User: A glutamine on one helix of my target, a hemophore-related protein from Nocardia pseudobrasiliensis, touches both CDR1 and CDR3 of the starting nanobody.

Target sequence: MISMRARFTRTVLTLGGLAAATTVLVSGTAAADSVDVMDAVFNADCNYNQVDLAMQGDPVAAVLRDQLPQEKKDELKAIMDTPLSDRQEKINAHRQQIEEKVRTDPEAAALINDPKMDQVREMFGRVAQNCAAQPK

Starting nanobody: QVQLQESGGGLVQPGGSLRLSCAASGSIISDKIMGWYRQAPGKQREPVAISLPLDLTLYAEPVKGRFTISRDNAQNKVYLQMNSLKPEDTAVYYCWLMRSTSTDVSWGQGTQVTVSS

Here is the predicted structure of the unmutated complex.
């Protein structure tokens, strides 16, 4: 039987982990190329509405989309609605924010580098591949 | 080839609880996205809850706070604890598993949940 303390810890990680997993998966900075997960989305020639529609069409991203805090949706929108040719500075600022979180939070660093998270990274790759087909 | 078998469905009164179980064979689940979808009569399948690796979870808005998804990697099973059930939760509940290299999804055969007074 899993102890109450272990279950509480995993539940806290799940709730904070959703927001942290989104943030960590977005940056991906430790020894692996986990920045590439959101890097594919950020470098796609898509605006926010196209990304949002592509997320709604993905079996996992649709549910993730519904749980993102509005603050995180606003951050994504600010980046994606910047024309691609001008976006690099915002991408770099976002990366630096996540790199600092990974440096200061060992749990975040462990999540971003774990190969068990490959399917989650692939989900963001699918969103990036599919968003250009969506209406602007 | 992955096979998924759901169990634990049944008839329950509003406000009641049920626990669904999904046993997977042909794949280890520890690095797989798994979850539950449901389909009410005359409606499209909709997501319910998703278990990501490393004990991360996502919930569809209508079930948030009432349902809890969990996994047991050693027994290769995923569970859905459903509390405070409502008539709107009446559906066939399907377990699913995302295969490691594509968007291909394996589905179970489904288990009926009926919430009726």
């Amino acid at each position: 039987m899993i102890s109450m303390r272990a279950r509480f810890t995993r539940t806290v990680l799940t709730l904070g982990g959703l927001a942290a997993a989104t943030t960590v998966l977005v940056s991906g900075t430790a020894a692996a190329d986990s920045v590439d997960v959101m890097d594919a989305v950020f470098n796609a020639d898509c605006n926010y509405n196209q990304v949002d529609l592509a997320m709604q069409g993905d079996p996992v991203a649709a549910v993730l989309r519904d749980q993102l805090p509005q603050e995180k949706k606003d951050e994504l929108k600010a980046i994606m609605d910047t024309p691609l040719s001008d976006r690099q500075e915002k991408i770099n600022a976002h990366r630096q924010q996540i790199e600092e979180k990974v440096r200061t939070d060992p749990e975040a660093a462990a999540l971003i580098n774990d190969p068990k998270m490959d399917q989650v990274r692939e989900m963001f790759g699918r969103v990036a591949q599919n968003c250009a087909a969506q209406p602007k | 080839q992955v096979q998924l078998q759901e169990s634990g469905g049944g008839l329950v009164q509003p406000g009641g609880s049920l626990r669904l179980s999904c046993a997977a064979s042909g794949s280890i689940i520890s690095d797989k996205i798994m979850g539950w979808y449901r389909q009410a009569p005359g409606k499209q399948r909709e997501p319910v809850a998703i278990s990501l690796p490393l004990d991360l979870t996502l919930y569809a808005e209508p079930v948030k706070g009432r349902f809890t998804i969990s996994r047991d990697n050693a027994q290769n099973k995923v569970y859905l604890q459903m509390n405070s059930l409502k008539p709107e939760d009446t559906a066939v509940y399907y377990c699913w598993l995302m295969r490691s290299t594509s968007t291909d999804v394996s589905w179970g055969q489904g288990t009926q949940v009926t919430v009726s007074s």

What surrounds that glutamine?

Expert: It is the target's Q119, in a mostly helical site. Nearby, target V60, V63 and L64 offer CDR2 a hydrophobic surface, while target R126 meets CDR3. Numbering is sequential along each chain. All structures and binding effects here are model predictions, and experiments might disagree.

User: Call the best design so far the parent sequence. How's its binding affected by L52M/P53D/T57K?

Expert: It isn't, really, in the prediction. Within CDR2, M52 lies against target V60 and Q119, whereas L52 meets V120. D53 trades proline's contact with target K116 for hydrogen bonds to Q119, and position 57 stays peripheral. The new bonds may only repay the cost of taking these polar groups out of water. The parent sequence stays.

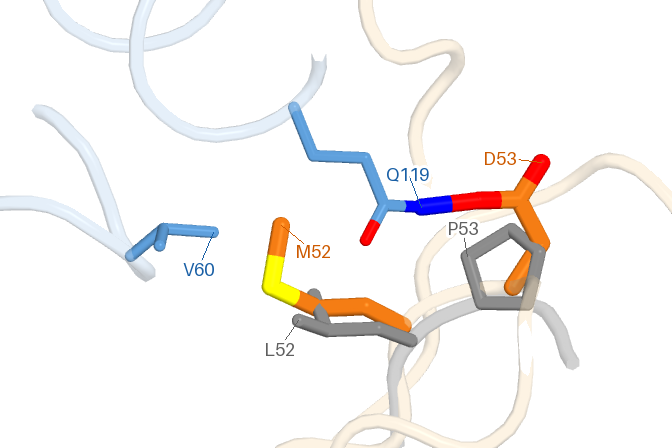
L52M and P53D near target V60 and Q119, with the old binder laid onto the new pose, old side chains gray, new ones orange and target residues blue. Here and below, any dashes link polar atoms that lie close in one sampled model; only those that persist from model to model count as bonds in the text.

User: Assess whether I33L/L56F/T103I is likely to gain or lose affinity.

Expert: Likely to gain, by the model, and the pose shifts. In CDR2, L56 hardly reaches the target, but F56 rests against target F8, K116 and Q119. In CDR3, I103 adds target N130 to the existing R126 contact. In CDR1, L33 gives up isoleucine's packing and backbone bond to target Q119. The larger nonpolar side chains plausibly help, though no change is isolated. All three enter the parent sequence.

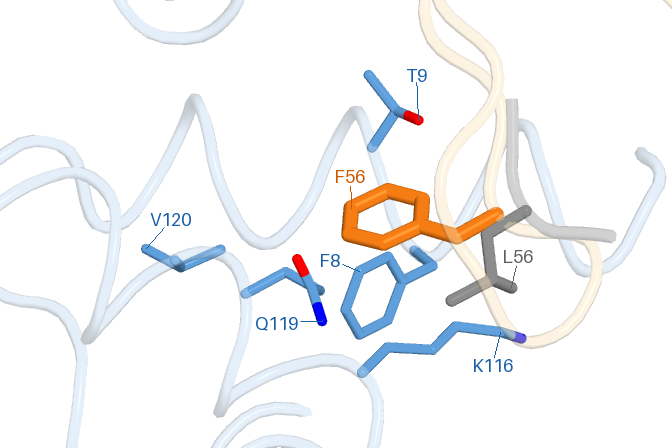
L56F among target F8, K116 and Q119, with the old binder laid onto the new pose.

User: So if I introduce L54H/L58T/W96L, does binding go down?

Expert: Yes, predicted binding drops sharply. H54 loses leucine's contact with target P115. T58 touches target V63 instead of T9 and L64, and L96 still meets target P59. The binder's I50 also slips off target V60 and V63. Weakened hydrophobic packing is a reasonable inference, but the blame can't be divided. None is kept.

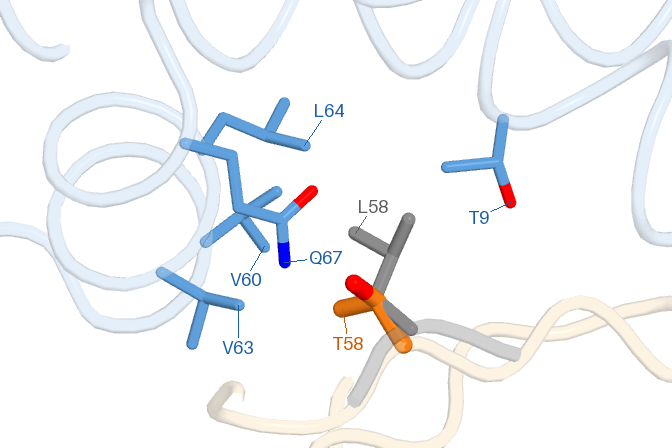
L58T beside target T9, V63 and L64.

User: Is L33W/W96Y/I103Y better, worse or the same as the parent sequence?

Expert: Far worse, as modelled. Where L33 only grazes the target, W33 presses against V60, Q119, M123 and R126. Y96 keeps target P59, and Y103 adds a hydrogen bond to the backbone of target A54. Meanwhile, the binder's F56 loses target Q119 and its S100 stops packing on E122. The added bulk may unsettle the fit, so the candidate is dropped.

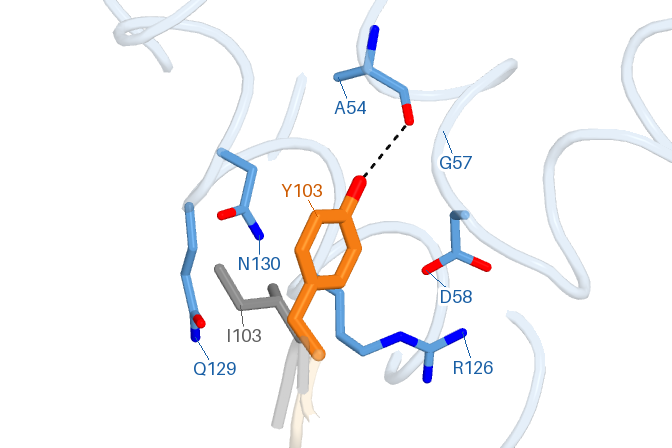
I103Y near target A54, D58, R126 and N130.

User: Does L33Y/F56Q/S102D make this a better binder?

Expert: No, it is predicted to be a much worse one. Y33 settles against target V60 and Q119. Glutamine at binder position 56 keeps target K116 but loses F8 and Q119, and position 102 remains at the edge of target R126. Removing the ring at 56 or adding one at 33 could each be costly. The parent sequence stands.

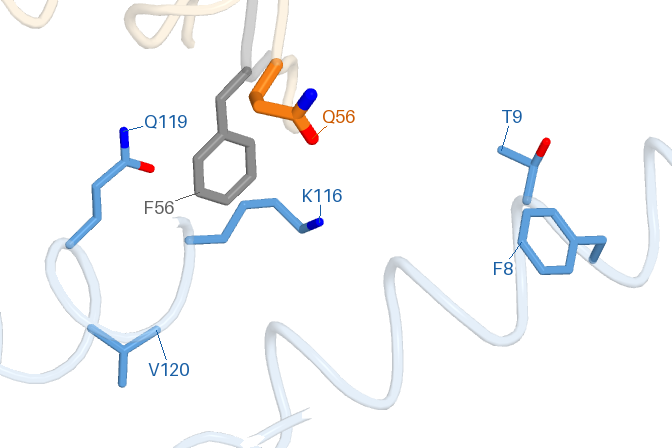
F56Q near target F8, K116 and Q119.

User: Summarise the binding consequence of P53L/L54I.

Expert: Enhanced binding is predicted. The binder's L53 touches target Q119 as proline does, and adds a backbone hydrogen bond to it. Unlike proline, leucine has a backbone NH to donate, which may explain the gain. I54 loosens the contact with target P115, while binder L52 gains V60. Both changes are carried forward.

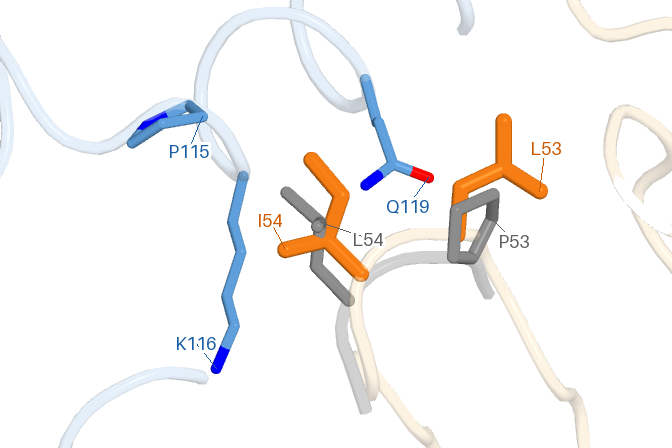
P53L and L54I beside target P115, K116 and Q119.

User: How's binding affected by L33F?

Expert: Very negatively, in the model. The phenylalanine lies against target V60 and Q119, which leucine only brushes, so the contacts alone don't explain the loss. Every aromatic tried at this CDR1 position accompanies a large drop, suggesting too little room for a ring. L33 stays.

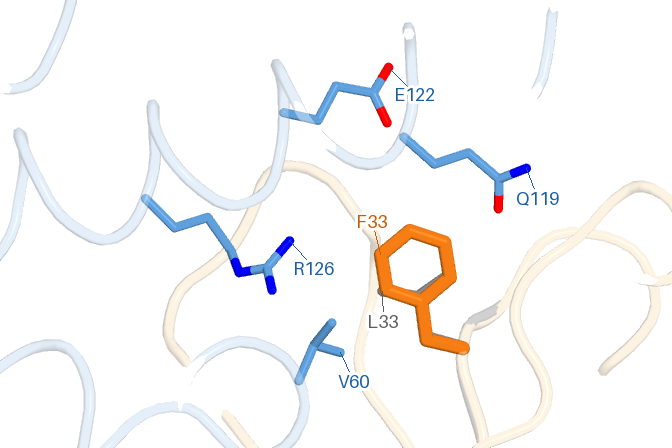
L33F near target V60 and Q119.

User: Is L52G/R99D/S100P likely to gain or lose affinity?

Expert: Likely to lose a great deal, and the model cannot place this candidate on the target with confidence. In the parent sequence, L52 covers target V60, R99 skims R126, and S100 hydrogen-bonds to E122 and, through its backbone, R126. The changes remove a hydrophobic side chain, reverse a charge and stiffen CDR3, but without a reliable pose the cause is open. It is set aside.

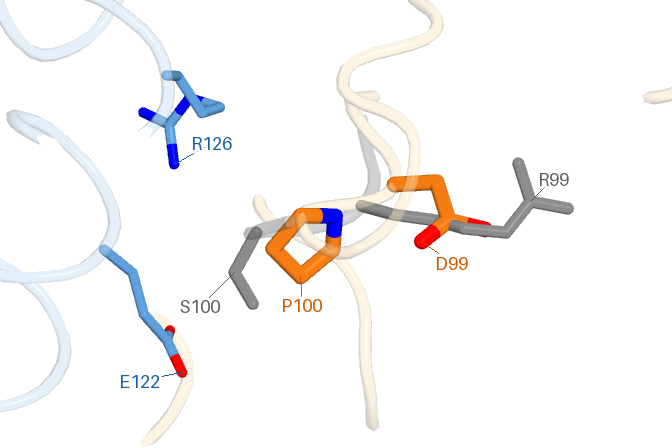
R99D and S100P near target E122 and R126, with the variant laid onto the earlier design's pose.

User: If I introduce S100P alone, does binding go down?

Expert: No, predicted binding holds about steady. Proline loses serine's hydrogen bond to target E122 but keeps the backbone bond to R126. The hydroxyl therefore seems dispensable, and the previous loss probably involves L52G, R99D or the combination. With no gain, S100 remains.

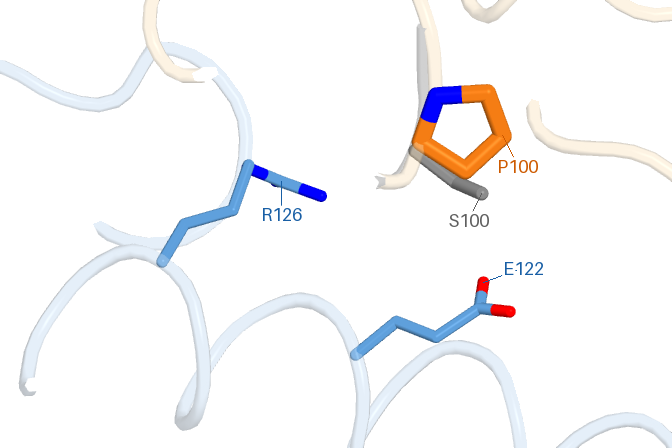
S100P beside target E122 and R126.

User: Is Y59W better, worse or the same?

Expert: Worse, by prediction. This CDR2 residue keeps its backbone bond to target Q67, and the larger ring reaches target R5. However, binder K64 loses its hydrogen bond to Q67, and binder L53 its packing against Q119. Fitting the tryptophan may disturb those contacts. Y59 is retained.

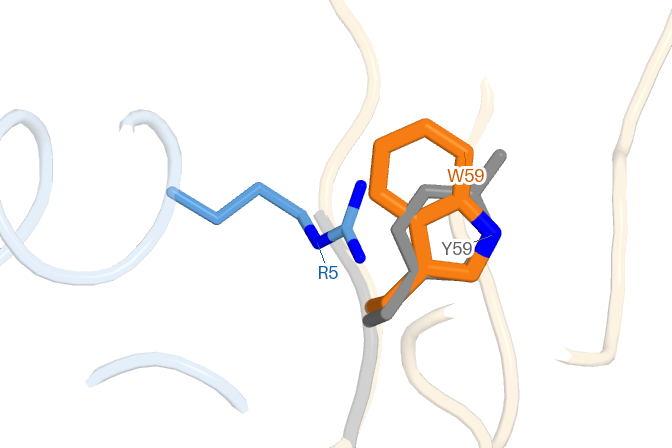
Y59W beside target R5.

User: Does L53P/I103T make it a better binder?

Expert: No, a worse one in the model. Both changes restore starting residues. P53 loses the backbone bond and most of its contact with target Q119, whereas T103 still meets target R126 and N130. That points toward position 53, although the pair can't be separated. Neither is adopted.

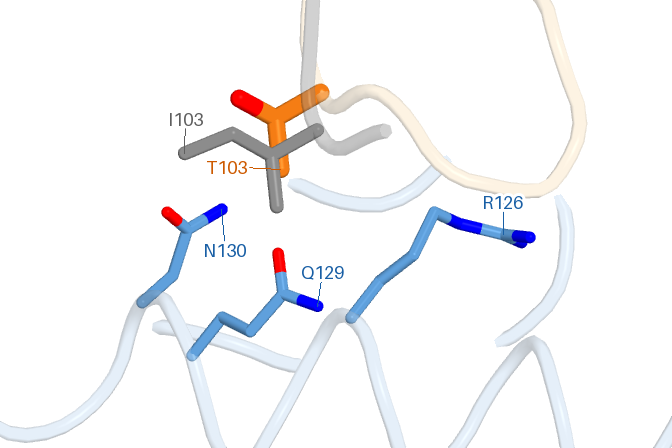
I103T beside target R126 and N130.

User: What is the binding consequence of F56W?

Expert: Enhanced predicted binding. Tryptophan keeps phenylalanine's contacts with target F8, K116 and V120, adds Q119, and hydrogen-bonds to T9. An indole offers both a broad face and an NH donor, which appears to suit this partly polar pocket. The binder's I103 also gains target Q129. This change alone earns the improvement, and W56 joins the parent sequence.

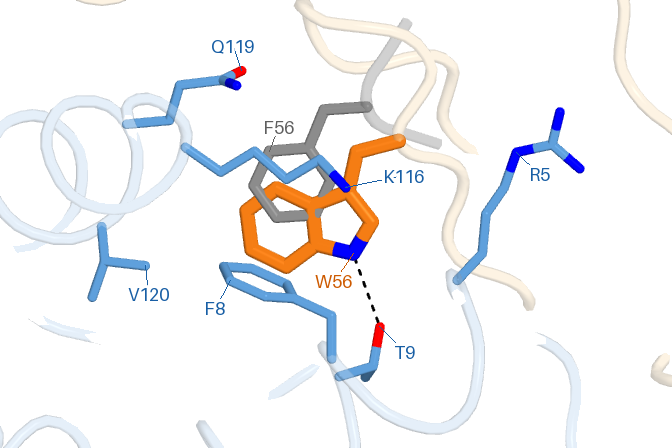
F56W among target F8, T9, K116, Q119 and V120.

User: How's binding affected by I103Y on its own?

Expert: Negatively, the model says. Tyrosine keeps target R126 and N130, reaches G57 and D58, and again bonds to the backbone of A54, but it loses Q129. The contacts don't clearly account for the decline; a compact side chain may simply sit better here. I103 stays.

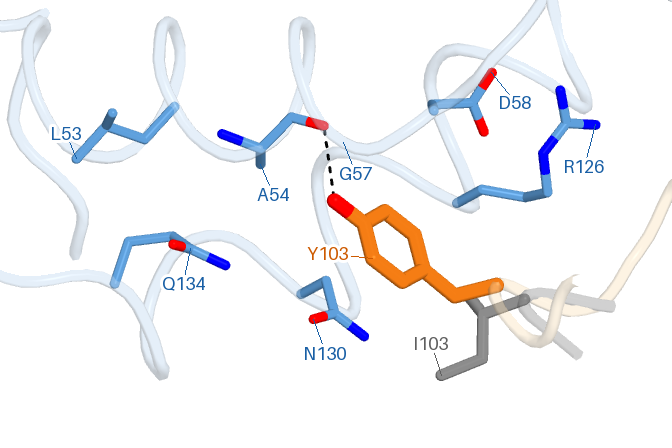
I103Y near target A54, G57, D58, R126 and N130.

User: Assess whether T57E/S102E is likely to gain or lose affinity.

Expert: Likely neither; predicted affinity holds. Before and after, position 57 only skims target R5 and T9, and position 102 only skims R126. Glutamates near arginines could form salt bridges, but none appears, perhaps because these positions remain exposed to water. The parent sequence is unchanged.

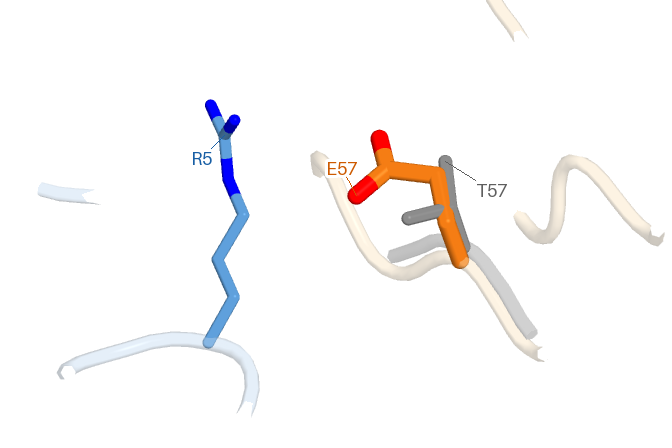
T57E near target R5.

User: So if I introduce I50T/L53V/V105L, does binding go down?

Expert: Yes, it is predicted to fall steeply. In CDR2, T50 exchanges isoleucine's packing on target V60 and V63 for a hydrogen bond to the backbone of P59. V53 loses the backbone bond to target Q119 and scarcely reaches it. In CDR3, L105 touches target P59 as valine does. The CDR2 losses are the likelier causes, and nothing is carried forward.

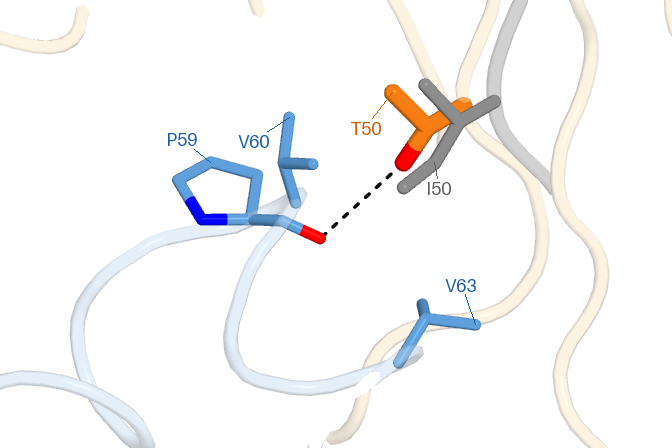
I50T beside target P59, V60 and V63.

User: Is L52H better, worse or the same?

Expert: Far worse, as computed. Histidine still meets target V60 and adds Q119, but binder L53 loses both its bond and its packing with Q119, and binder W56 loses F8. Methionine is tolerated here in an earlier combination, so a rigid, polar ring may be what upsets the neighbours. L52 is kept.

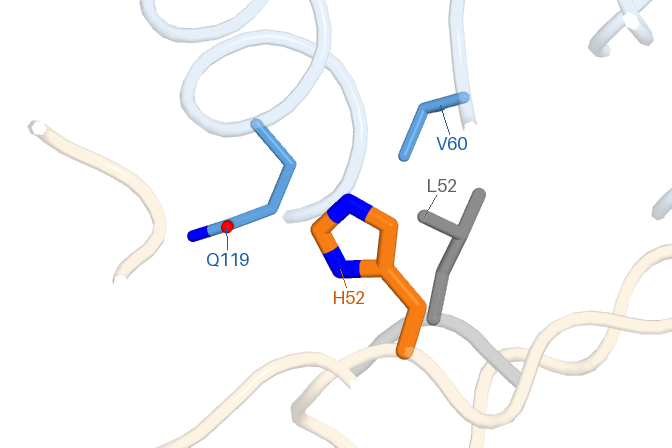
L52H beside target V60 and Q119.

User: Which design is best overall?

Expert: The one carrying I33L/P53L/L54I/L56W/T103I. Its predicted binding is far better than the starting nanobody's, and its interface is modelled with confidence.

Final sequence: QVQLQESGGGLVQPGGSLRLSCAASGSIISDKLMGWYRQAPGKQREPVAISLLIDWTLYAEPVKGRFTISRDNAQNKVYLQMNSLKPEDTAVYYCWLMRSTSIDVSWGQGTQVTVSS

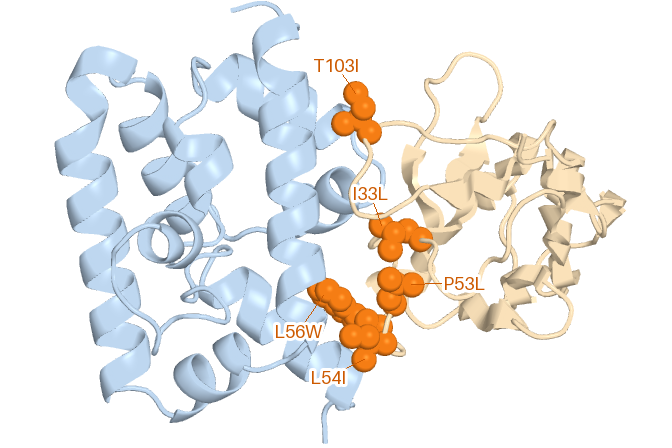
The final complex, with the target pale blue, the binder pale orange and side chains that differ from the start as orange spheres.

User: What does this target want from a binder?

Expert: The predictions favor an interface led by CDR2. Binder position 56 suits a large aromatic, best of all tryptophan among those tried, against target F8, T9, K116, Q119 and V120. Position 53 suits leucine, which both packs and forms a backbone bond with target Q119. Aliphatic side chains at 50, 52 and 58 cover target V60, V63 and L64, while Y59 and K64 bond to target Q67. In CDR3, W96, M98 and V105 surround target P59, and a compact isoleucine at 103 lies along R126, Q129 and N130. Several of these preferences rest only on combined changes or modelled contacts.

The predictions argue against aromatics at 33, histidine at 52, tryptophan at 59 and tyrosine at 103, and less directly against polar replacements at 50, 56 and 58. Charges at 57 and 102 bring no evident benefit. Extra contacts seem worth little here when they displace the ones CDR2 already makes.